Interviewer: The target is a BON domain-containing protein from Anaerolineae: METNEYPNVYQIHIKGHLDEHRMRWFEGFTVLQHQNGETIISGEMDQAALHGVLNRIRDLGMVIISVKCLVIKGKSNTNGDSLGEPYE

The starting antibody Fv, numbered sequentially along each chain, is: VH: EVQLVESGGGLVQPGRSLKLSCLASGSTLDLYLFKWIRQAPGKGLEWVASILWDENWTYYADTVKGRFTISRDNARNTLYLQMTSLRSEDTALYYCAAENIVTPYKRIDFWGPGTVVTVSS VL: EIVLTQSPTTMAASPGEKVTLNCLASSSVSYITWYQQKSGASPKLWIYGTSNLASGVPNRFSGSGSGTSYSLAISSMEAEDVATYYCLHSGGSPHMTFGAGTKLELK

In silico complex, binder last:
Amino acid sequence: METNEYPNVYQIHIKGHLDEHRMRWFEGFTVLQHQNGETIISGEMDQAALHGVLNRIRDLGMVIISVKCLVIKGKSNTNGDSLGEPYE
Amino acid sequence: EVQLVESGGGLVQPGRSLKLSCLASGSTLDLYLFKWIRQAPGKGLEWVASILWDENWTYYADTVKGRFTISRDNARNTLYLQMTSLRSEDTALYYCAAENIVTPYKRIDFWGPGTVVTVSS
Amino acid sequence: EIVLTQSPTTMAASPGEKVTLNCLASSSVSYITWYQQKSGASPKLWIYGTSNLASGVPNRFSGSGSGTSYSLAISSMEAEDVATYYCLHSGGSPHMTFGAGTKLELK
């Protein structure tokens, strides 16, 4: 059986910068830091991964500015439901 | 996939200004950090400036800070490099490039063919 | 700031020879990206994440390394491999550091 759910693409905007030690908490994601003192963490995340990233940010004591879904990926149909409509 | 086409290069005298353009085409441009990278004749690659498409965050190499401004017009799918106080050492082929901000391992996925800037008296 | 030192500056290899190009970082980095640039052309992504071949790159290429020492290898030199190869590092800041390049020539 093949799962047909692709992870969405999220961008999480936070206040502050990550040092080299803390960068390791976000391996597998793209981290961009700006001289305005803010950071964006981006990548493909299913809901479990998204909440995992948010929990890591919380555990670091950092302020979340926004969470944005950049790309919403649809399910592929592997279970034979040809008339199923995706939720909008 | 992103396609990039630069324009606006030319011959200019030191101290003058020149504005480069890069037309970006493709879907989901907001997934990209766009860049200008230059290559002096017979030399290696040098990063110049970057701009995040969605948030308008800008970044500059120390060699161009205060003289160059990167910007974008999202409605026209175009990014710009405004160059002022040009020096002979700014002579180079200027590439527009795109880095996907969501895939693991930072890398430049797409490059334009470049536009030539020559600064000489 | 990370400095990338590529060696050798120029290398010549006969067809069929094994080629190894080196990239030394001034301090530990997580991975290195490699670009191939042929004369008169834009650079092309060649190897990313130290060891992943970009689309269309022949299997004779490989990348390896960790910490400060990284390399690109060609198991059997071909004429089409004549190019300059650049290594690249980017940290959490979008500042990019390229090595000076290694020019690979046919002997």

Designer: Every structure and outcome here is a computed prediction, not a laboratory measurement.

Interviewer: What does heavy-chain Leu31Gly/Trp57Phe do?

Designer: Leu31 rests on target Leu70 and Val71, while Trp57 spans target His13, Leu32, His34, Glu38, Thr39 and Ile40. By the model, this design is less likely to bind than the starting one, which remains the incumbent. It cannot be placed reliably, perhaps because both substitutions remove packing surface.

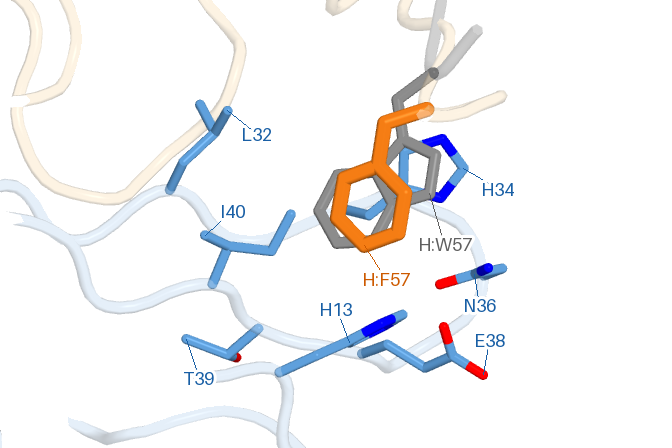
Heavy-chain Trp57Phe, with the old side chain gray, the new orange, and target residues including His13, His34 and Ile40 blue. Here and below, any dashes link polar atoms that lie close in one sampled model; the text goes by what most predictions agree on, which may be fewer bonds.

Interviewer: And heavy-chain Ile101Asn with light-chain Gly92Leu?

Designer: Ile101 makes a backbone hydrogen bond to target Thr30, and Gly92 bonds backbone to backbone with target Gln33. The predicted chance of binding is about the same, so the incumbent stays. Asn101 only grazes the target, while Leu92 keeps its bond and reaches target Met23 and Val31. Loss and gain may cancel.

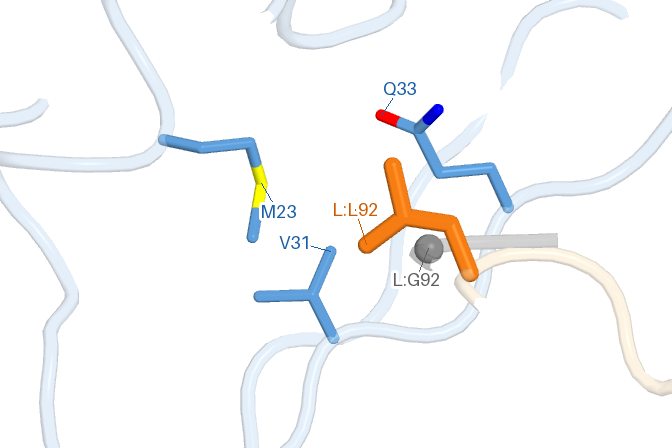
Light-chain Gly92Leu beside target Met23, Val31 and Gln33.

Interviewer: What about heavy-chain Trp57Phe with light-chain Gly91Tyr?

Designer: Trp57 covers its broad patch, and Gly91 just brushes target Val31. The model finds binding less likely and offers no dependable pose. Suspicion falls on the recurring loss of tryptophan's large ring, though that change never appears alone.

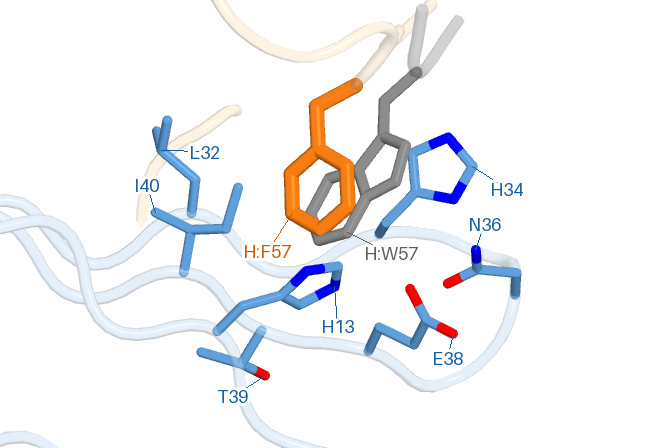
Heavy-chain Trp57Phe near target His13, Leu32, His34 and Ile40.

Interviewer: How does heavy-chain Thr58Ser with light-chain Gly92Arg fare?

Designer: Thr58 has a backbone hydrogen bond to target His34, as Gly92 does to target Gln33. Predicted binding is about level, and the incumbent remains. Ser58 scarcely meets His34, Arg92 finds no lasting partner, and heavy-chain Lys106 loses its hydrogen bond to target Val31. The contacts don't explain why this costs so little.

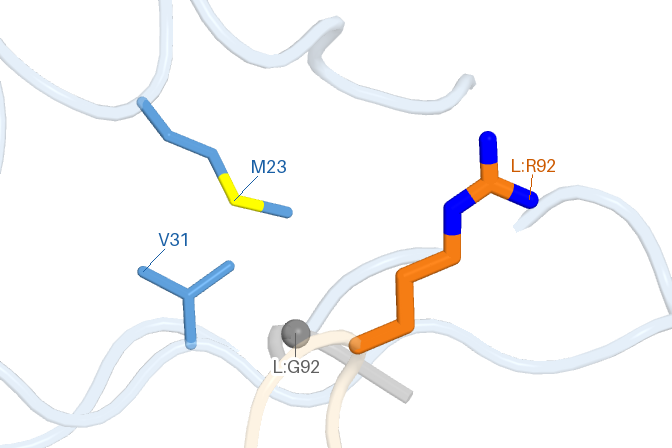
Light-chain Gly92Arg with target Met23 and Val31.

Interviewer: And heavy-chain Thr58Asn/Thr103Asp?

Designer: These threonines make backbone hydrogen bonds to target His34 and Thr30, respectively. The design is about as likely to bind, by the model, and is not kept. Asn58 preserves its bond, but Asp103 hardly reaches Thr30, and heavy-chain Pro104 and Lys106 lose target Gly28 and Val31. Those loop contacts may contribute little.

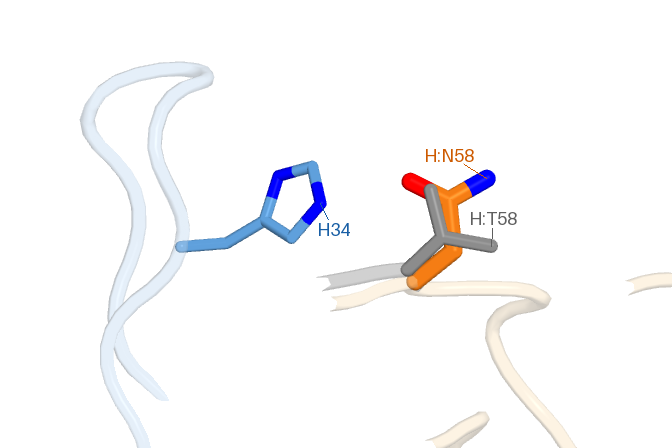
Heavy-chain Thr58Asn next to target His34.

Interviewer: What happens with heavy-chain Leu33Asp/Ile101Ser?

Designer: Leu33 lightly touches target Leu32, and Ile101 bonds to target Thr30. Binding becomes less likely in the model, with no trustworthy arrangement to inspect. Putting a charge beside a hydrophobic leucine could be costly, as could shrinking the isoleucine.

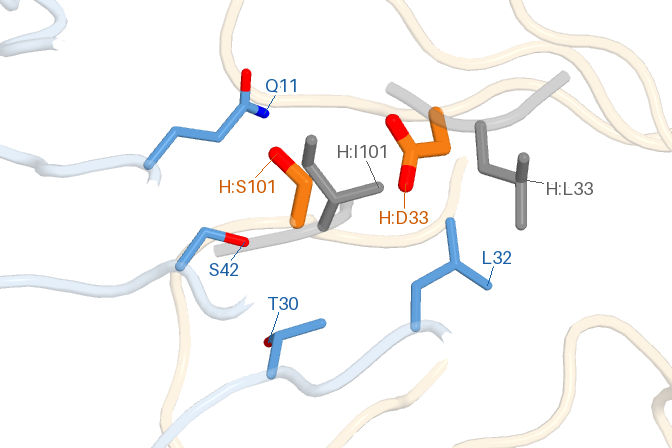
Heavy-chain Leu33Asp/Ile101Ser among target Gln11, Thr30, Leu32 and Ser42.

Interviewer: Take heavy-chain Tyr59Arg with light-chain Gly92Leu.

Designer: Tyr59 lies against target Gln33 and His34, and Gly92 bonds to that glutamine's backbone. The model rates this design less likely to bind and leaves its placement uncertain. Since Leu92 is tolerated in an earlier pairing, replacing the aromatic ring with a charged group is the likelier cause.

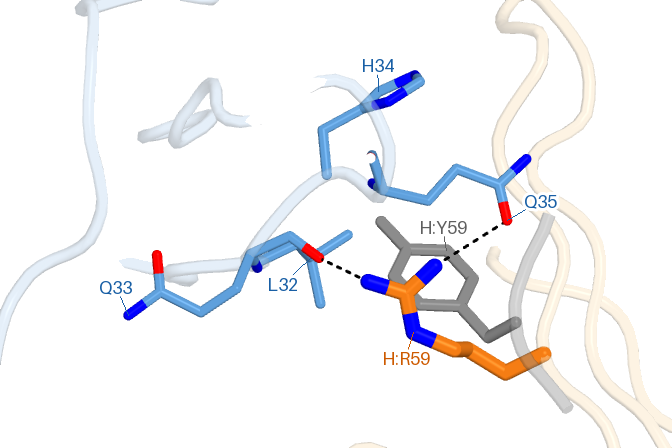
Heavy-chain Tyr59Arg along target Leu32, Gln33, His34 and Gln35.

Interviewer: What of heavy-chain Leu31Val/Leu52Phe?

Designer: Leu31 contacts target Leu70 and Val71, and Leu52 meets target Leu32. The computed likelihood of binding falls, and no clear pose emerges. Valine may fit poorly or phenylalanine may crowd its neighbours, but the effects cannot be separated.

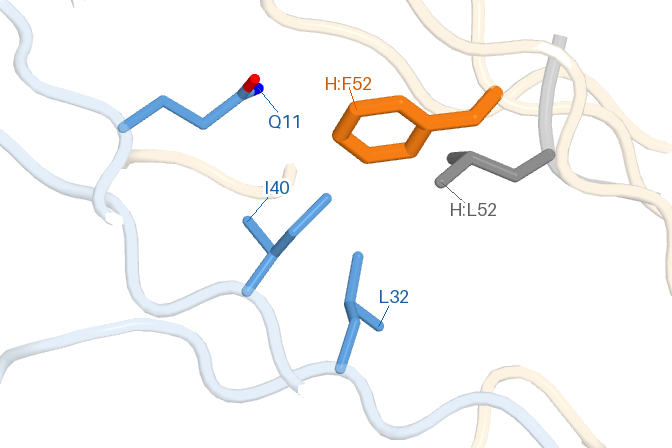
Heavy-chain Leu52Phe with target Gln11, Leu32 and Ile40.

Interviewer: And heavy-chain Trp57Gln/Pro104Trp?

Designer: Trp57 occupies the patch around target His34 and Ile40, while Pro104 sits on target Gly28. This design is predicted less likely to bind, with unresolved geometry. That fits a need for tryptophan at 57, although replacing proline could also disturb CDR-H3.

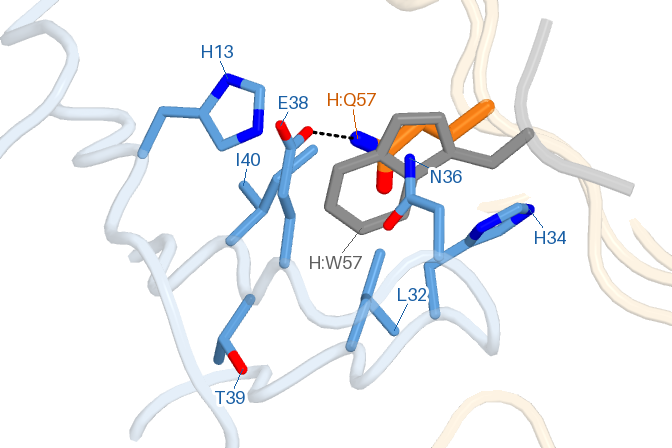
Heavy-chain Trp57Gln near target His13, His34, Glu38 and Ile40.

Interviewer: What does light-chain Gly92Ala/Ser93Asp do?

Designer: Gly92 has its backbone bond to target Gln33, which Ser93 only skims. By the model, the design is more likely to bind, and it becomes the incumbent. Ala92 keeps the bond and nestles against target Met23, Val31 and Gln33, while Asp93 stays peripheral. The added methyl plausibly fills a small hydrophobic space, but the aspartate may contribute too.

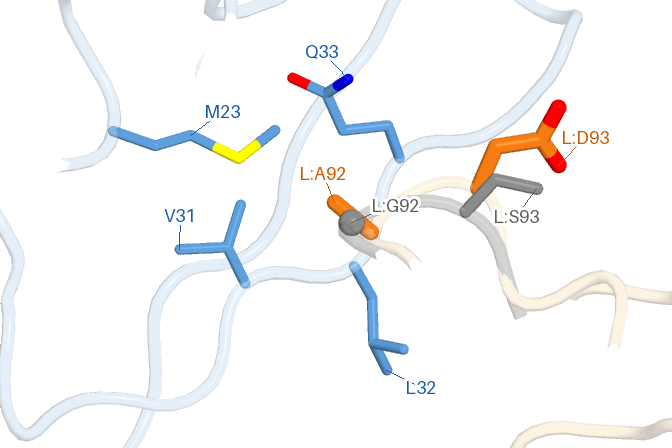
Light-chain Gly92Ala/Ser93Asp beside target Met23, Val31, Leu32 and Gln33.

Interviewer: On that incumbent, how does heavy-chain Leu31Tyr/Val102Thr fare?

Designer: Leu31 touches target Leu70 and Val71, and Val102 touches target Val9 and Gly43. Binding is predicted to be more likely, so both substitutions carry forward. Tyr31 keeps the same partners, Thr102 keeps only Val9, and heavy-chain Lys106 loses its bond to target Val31. Tyrosine's ring may cover its patch better, though the contacts show no obvious gain.

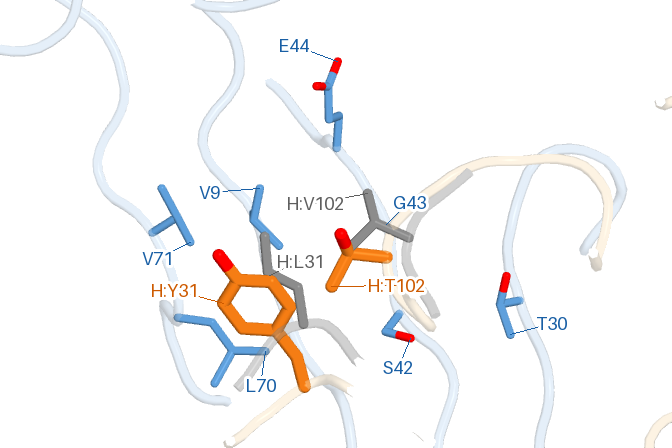
Heavy-chain Leu31Tyr/Val102Thr with target Val9, Gly43, Leu70 and Val71.

Interviewer: And heavy-chain Tyr31Ile/Thr58Ile?

Designer: Tyr31 covers target Leu70 and Val71, and Thr58 bonds to target His34. The model makes this less likely to bind than the incumbent. The isoleucines only brush Leu70 and His34, respectively. Branching close to the backbone may suit position 31 poorly, as with valine, but the lost bond at 58 could also matter.

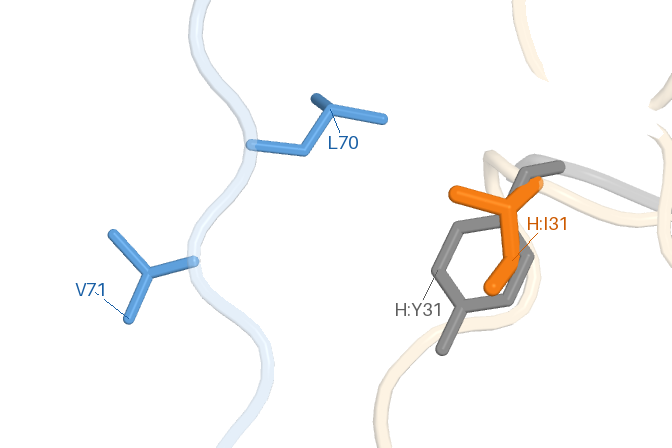
Heavy-chain Tyr31Ile facing target Leu70 and Val71.

Interviewer: What about heavy-chain Leu52Met with light-chain Ala92Val?

Designer: Leu52 meets target Leu32, and Ala92 meets target Met23, Val31 and Gln33. The modelled chance of binding drops. Those contacts survive and Met52 adds target Ile40, but heavy-chain Glu55 loses its salt bridge to target Lys68. Extra bulk may strain an already snug fit.

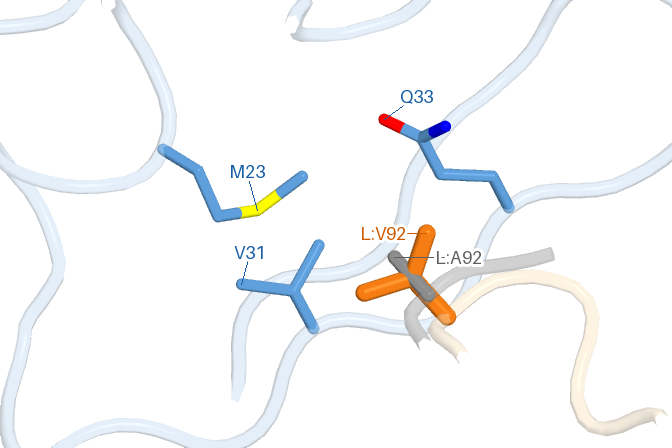
Light-chain Ala92Val against target Met23, Val31 and Gln33.

Interviewer: How about heavy-chain Tyr59Asn/Ile101Ser?

Designer: In the incumbent, Tyr59 lies on target Gln33 and His34 and bonds to the glutamine's backbone. Ile101 touches target Leu32 and makes backbone bonds to target Thr30 and Ser42. This design is far less likely to bind, by the model. Asn59 bonds to target Gln33 and Gln35, and Ser101 keeps its bonds but loses Leu32. The pose shifts, separating heavy-chain Tyr31 from target Leu70 and Val71, and heavy-chain Asp54 from target Lys68. Hydrogen bonds apparently cannot replace the larger side chains' packing here.

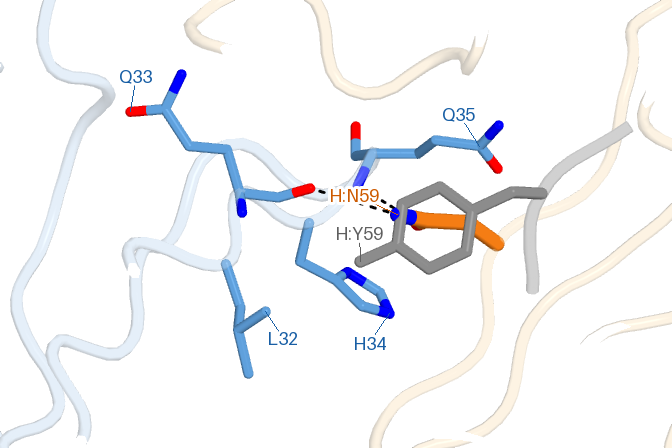
Heavy-chain Tyr59Asn along target Leu32, Gln33, His34 and Gln35.

Interviewer: And heavy-chain Leu52Val/Asp54Glu?

Designer: Leu52 presses on target Leu32, and Asp54 forms a salt bridge with target Lys68. The model judges binding far less likely. Glu54 keeps the bridge, but Val52 hardly reaches Leu32. Heavy-chain Tyr31, Glu55 and Trp57 also lose target Val71, Lys68 and Leu32, respectively. Both substitutions conserve chemistry, which suggests that side-chain length matters in this part of CDR-H2.

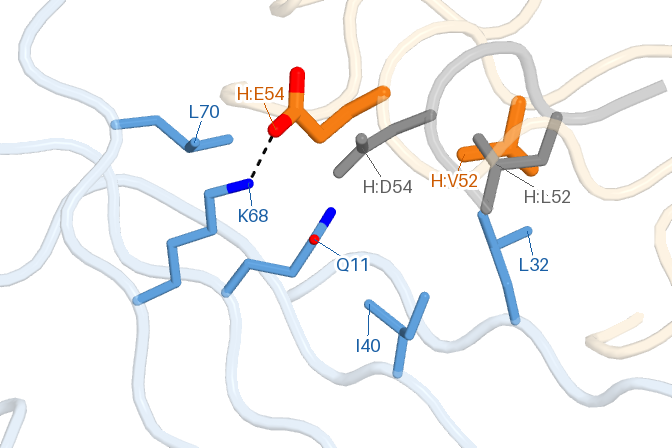
Heavy-chain Leu52Val/Asp54Glu near target Leu32, Ile40 and Lys68.

Interviewer: What happens with heavy-chain Thr103Ile and light-chain Ala92Asn?

Designer: Thr103 bonds to target Thr30, and Ala92 sits against target Met23, Val31 and Gln33. Binding comes out less likely in the prediction, so the incumbent holds. The backbone bonds persist, but Asn92 no longer packs against Gln33. Its polar amide may suit that largely hydrophobic spot poorly, though Ile103 could share the blame.

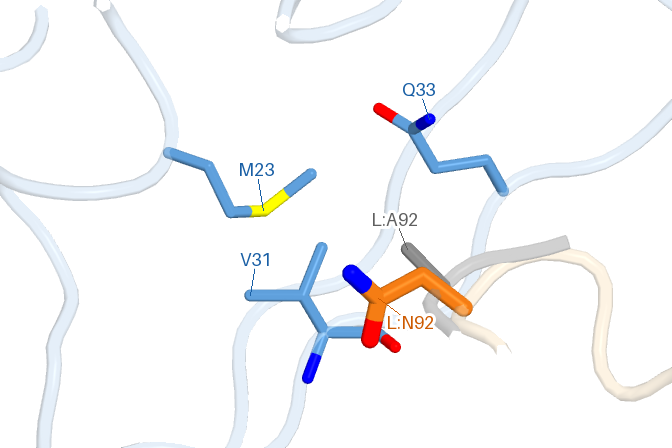
Light-chain Ala92Asn with target Met23, Val31 and Gln33.

Interviewer: And heavy-chain Glu55Phe/Thr103Leu?

Designer: Glu55 forms a salt bridge with target Lys68, and Thr103 has its backbone bond to target Thr30. The model finds this design more likely to bind, making it the incumbent. Phe55 settles on target Gln11, His13 and Ile40, and Leu103 keeps the bond. Target Leu32 gains heavy-chain Leu33 as a partner and loses heavy-chain Trp57. Aromatic packing may outweigh the lost bridge, since heavy-chain Asp54 still pairs with Lys68, but Leu103 may also help.

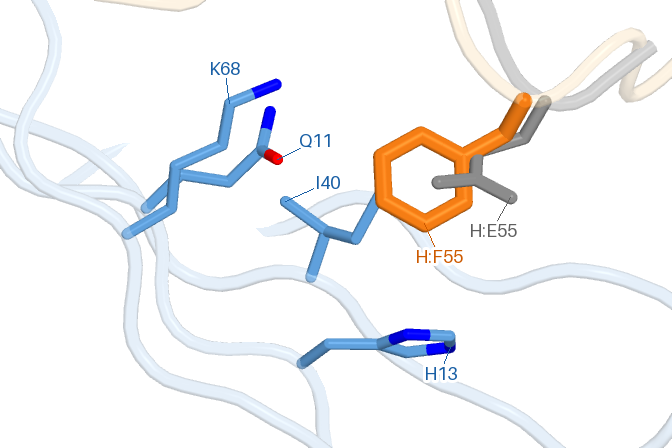
Heavy-chain Glu55Phe among target Gln11, His13, Ile40 and Lys68.

Interviewer: Which design is best overall?

Designer: This incumbent, carrying heavy-chain Leu31Tyr/Glu55Phe/Val102Thr/Thr103Leu and light-chain Gly92Ala/Ser93Asp. By the model it is far more likely to bind than the start, with moderate confidence in its interface. Its sequence is: VH: EVQLVESGGGLVQPGRSLKLSCLASGSTLDYYLFKWIRQAPGKGLEWVASILWDFNWTYYADTVKGRFTISRDNARNTLYLQMTSLRSEDTALYYCAAENITLPYKRIDFWGPGTVVTVSS VL: EIVLTQSPTTMAASPGEKVTLNCLASSSVSYITWYQQKSGASPKLWIYGTSNLASGVPNRFSGSGSGTSYSLAISSMEAEDVATYYCLHSGADPHMTFGAGTKLELK

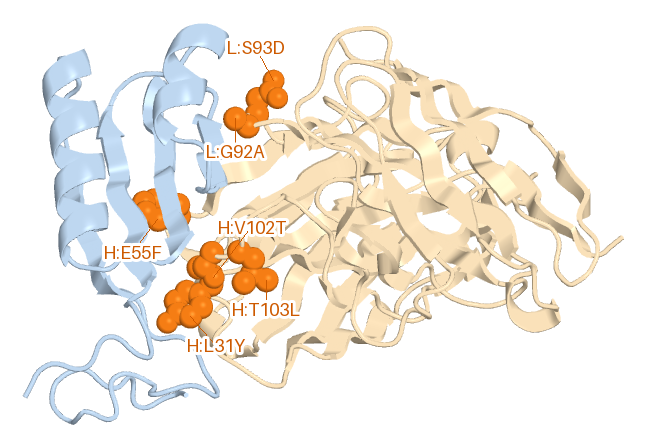
The whole final complex, with the target pale blue, the binder pale orange and side chains that differ from the start as orange spheres.

Interviewer: What does this target want from a binder?

Designer: The substitutions come in pairs, so preferences at single positions are inferences. The predictions favor hydrophobic and aromatic packing around backbone hydrogen bonds along target Thr30 to His34.

On the heavy chain, that means Trp57 and Phe55 over target His13 and Ile40, Tyr59 at target Gln33 and His34, and Tyr31 at target Leu70 and Val71. Heavy-chain Leu33, Leu52 and Ile101 gather around target Leu32, while the short acid of heavy-chain Asp54 meets target Lys68. Heavy-chain Thr58 and Leu103 supply backbone bonds, and heavy-chain Thr102 touches target Val9. At light-chain 92, the favored residue is a small alanine against target Met23 and Val31, accompanied by light-chain Asp93.

The predictions disfavor designs that replace heavy-chain Trp57 or Tyr59, resize heavy-chain Leu52, shrink heavy-chain Ile101 to serine, put glycine, valine or isoleucine at heavy-chain 31, or enlarge light-chain Ala92 to valine or asparagine.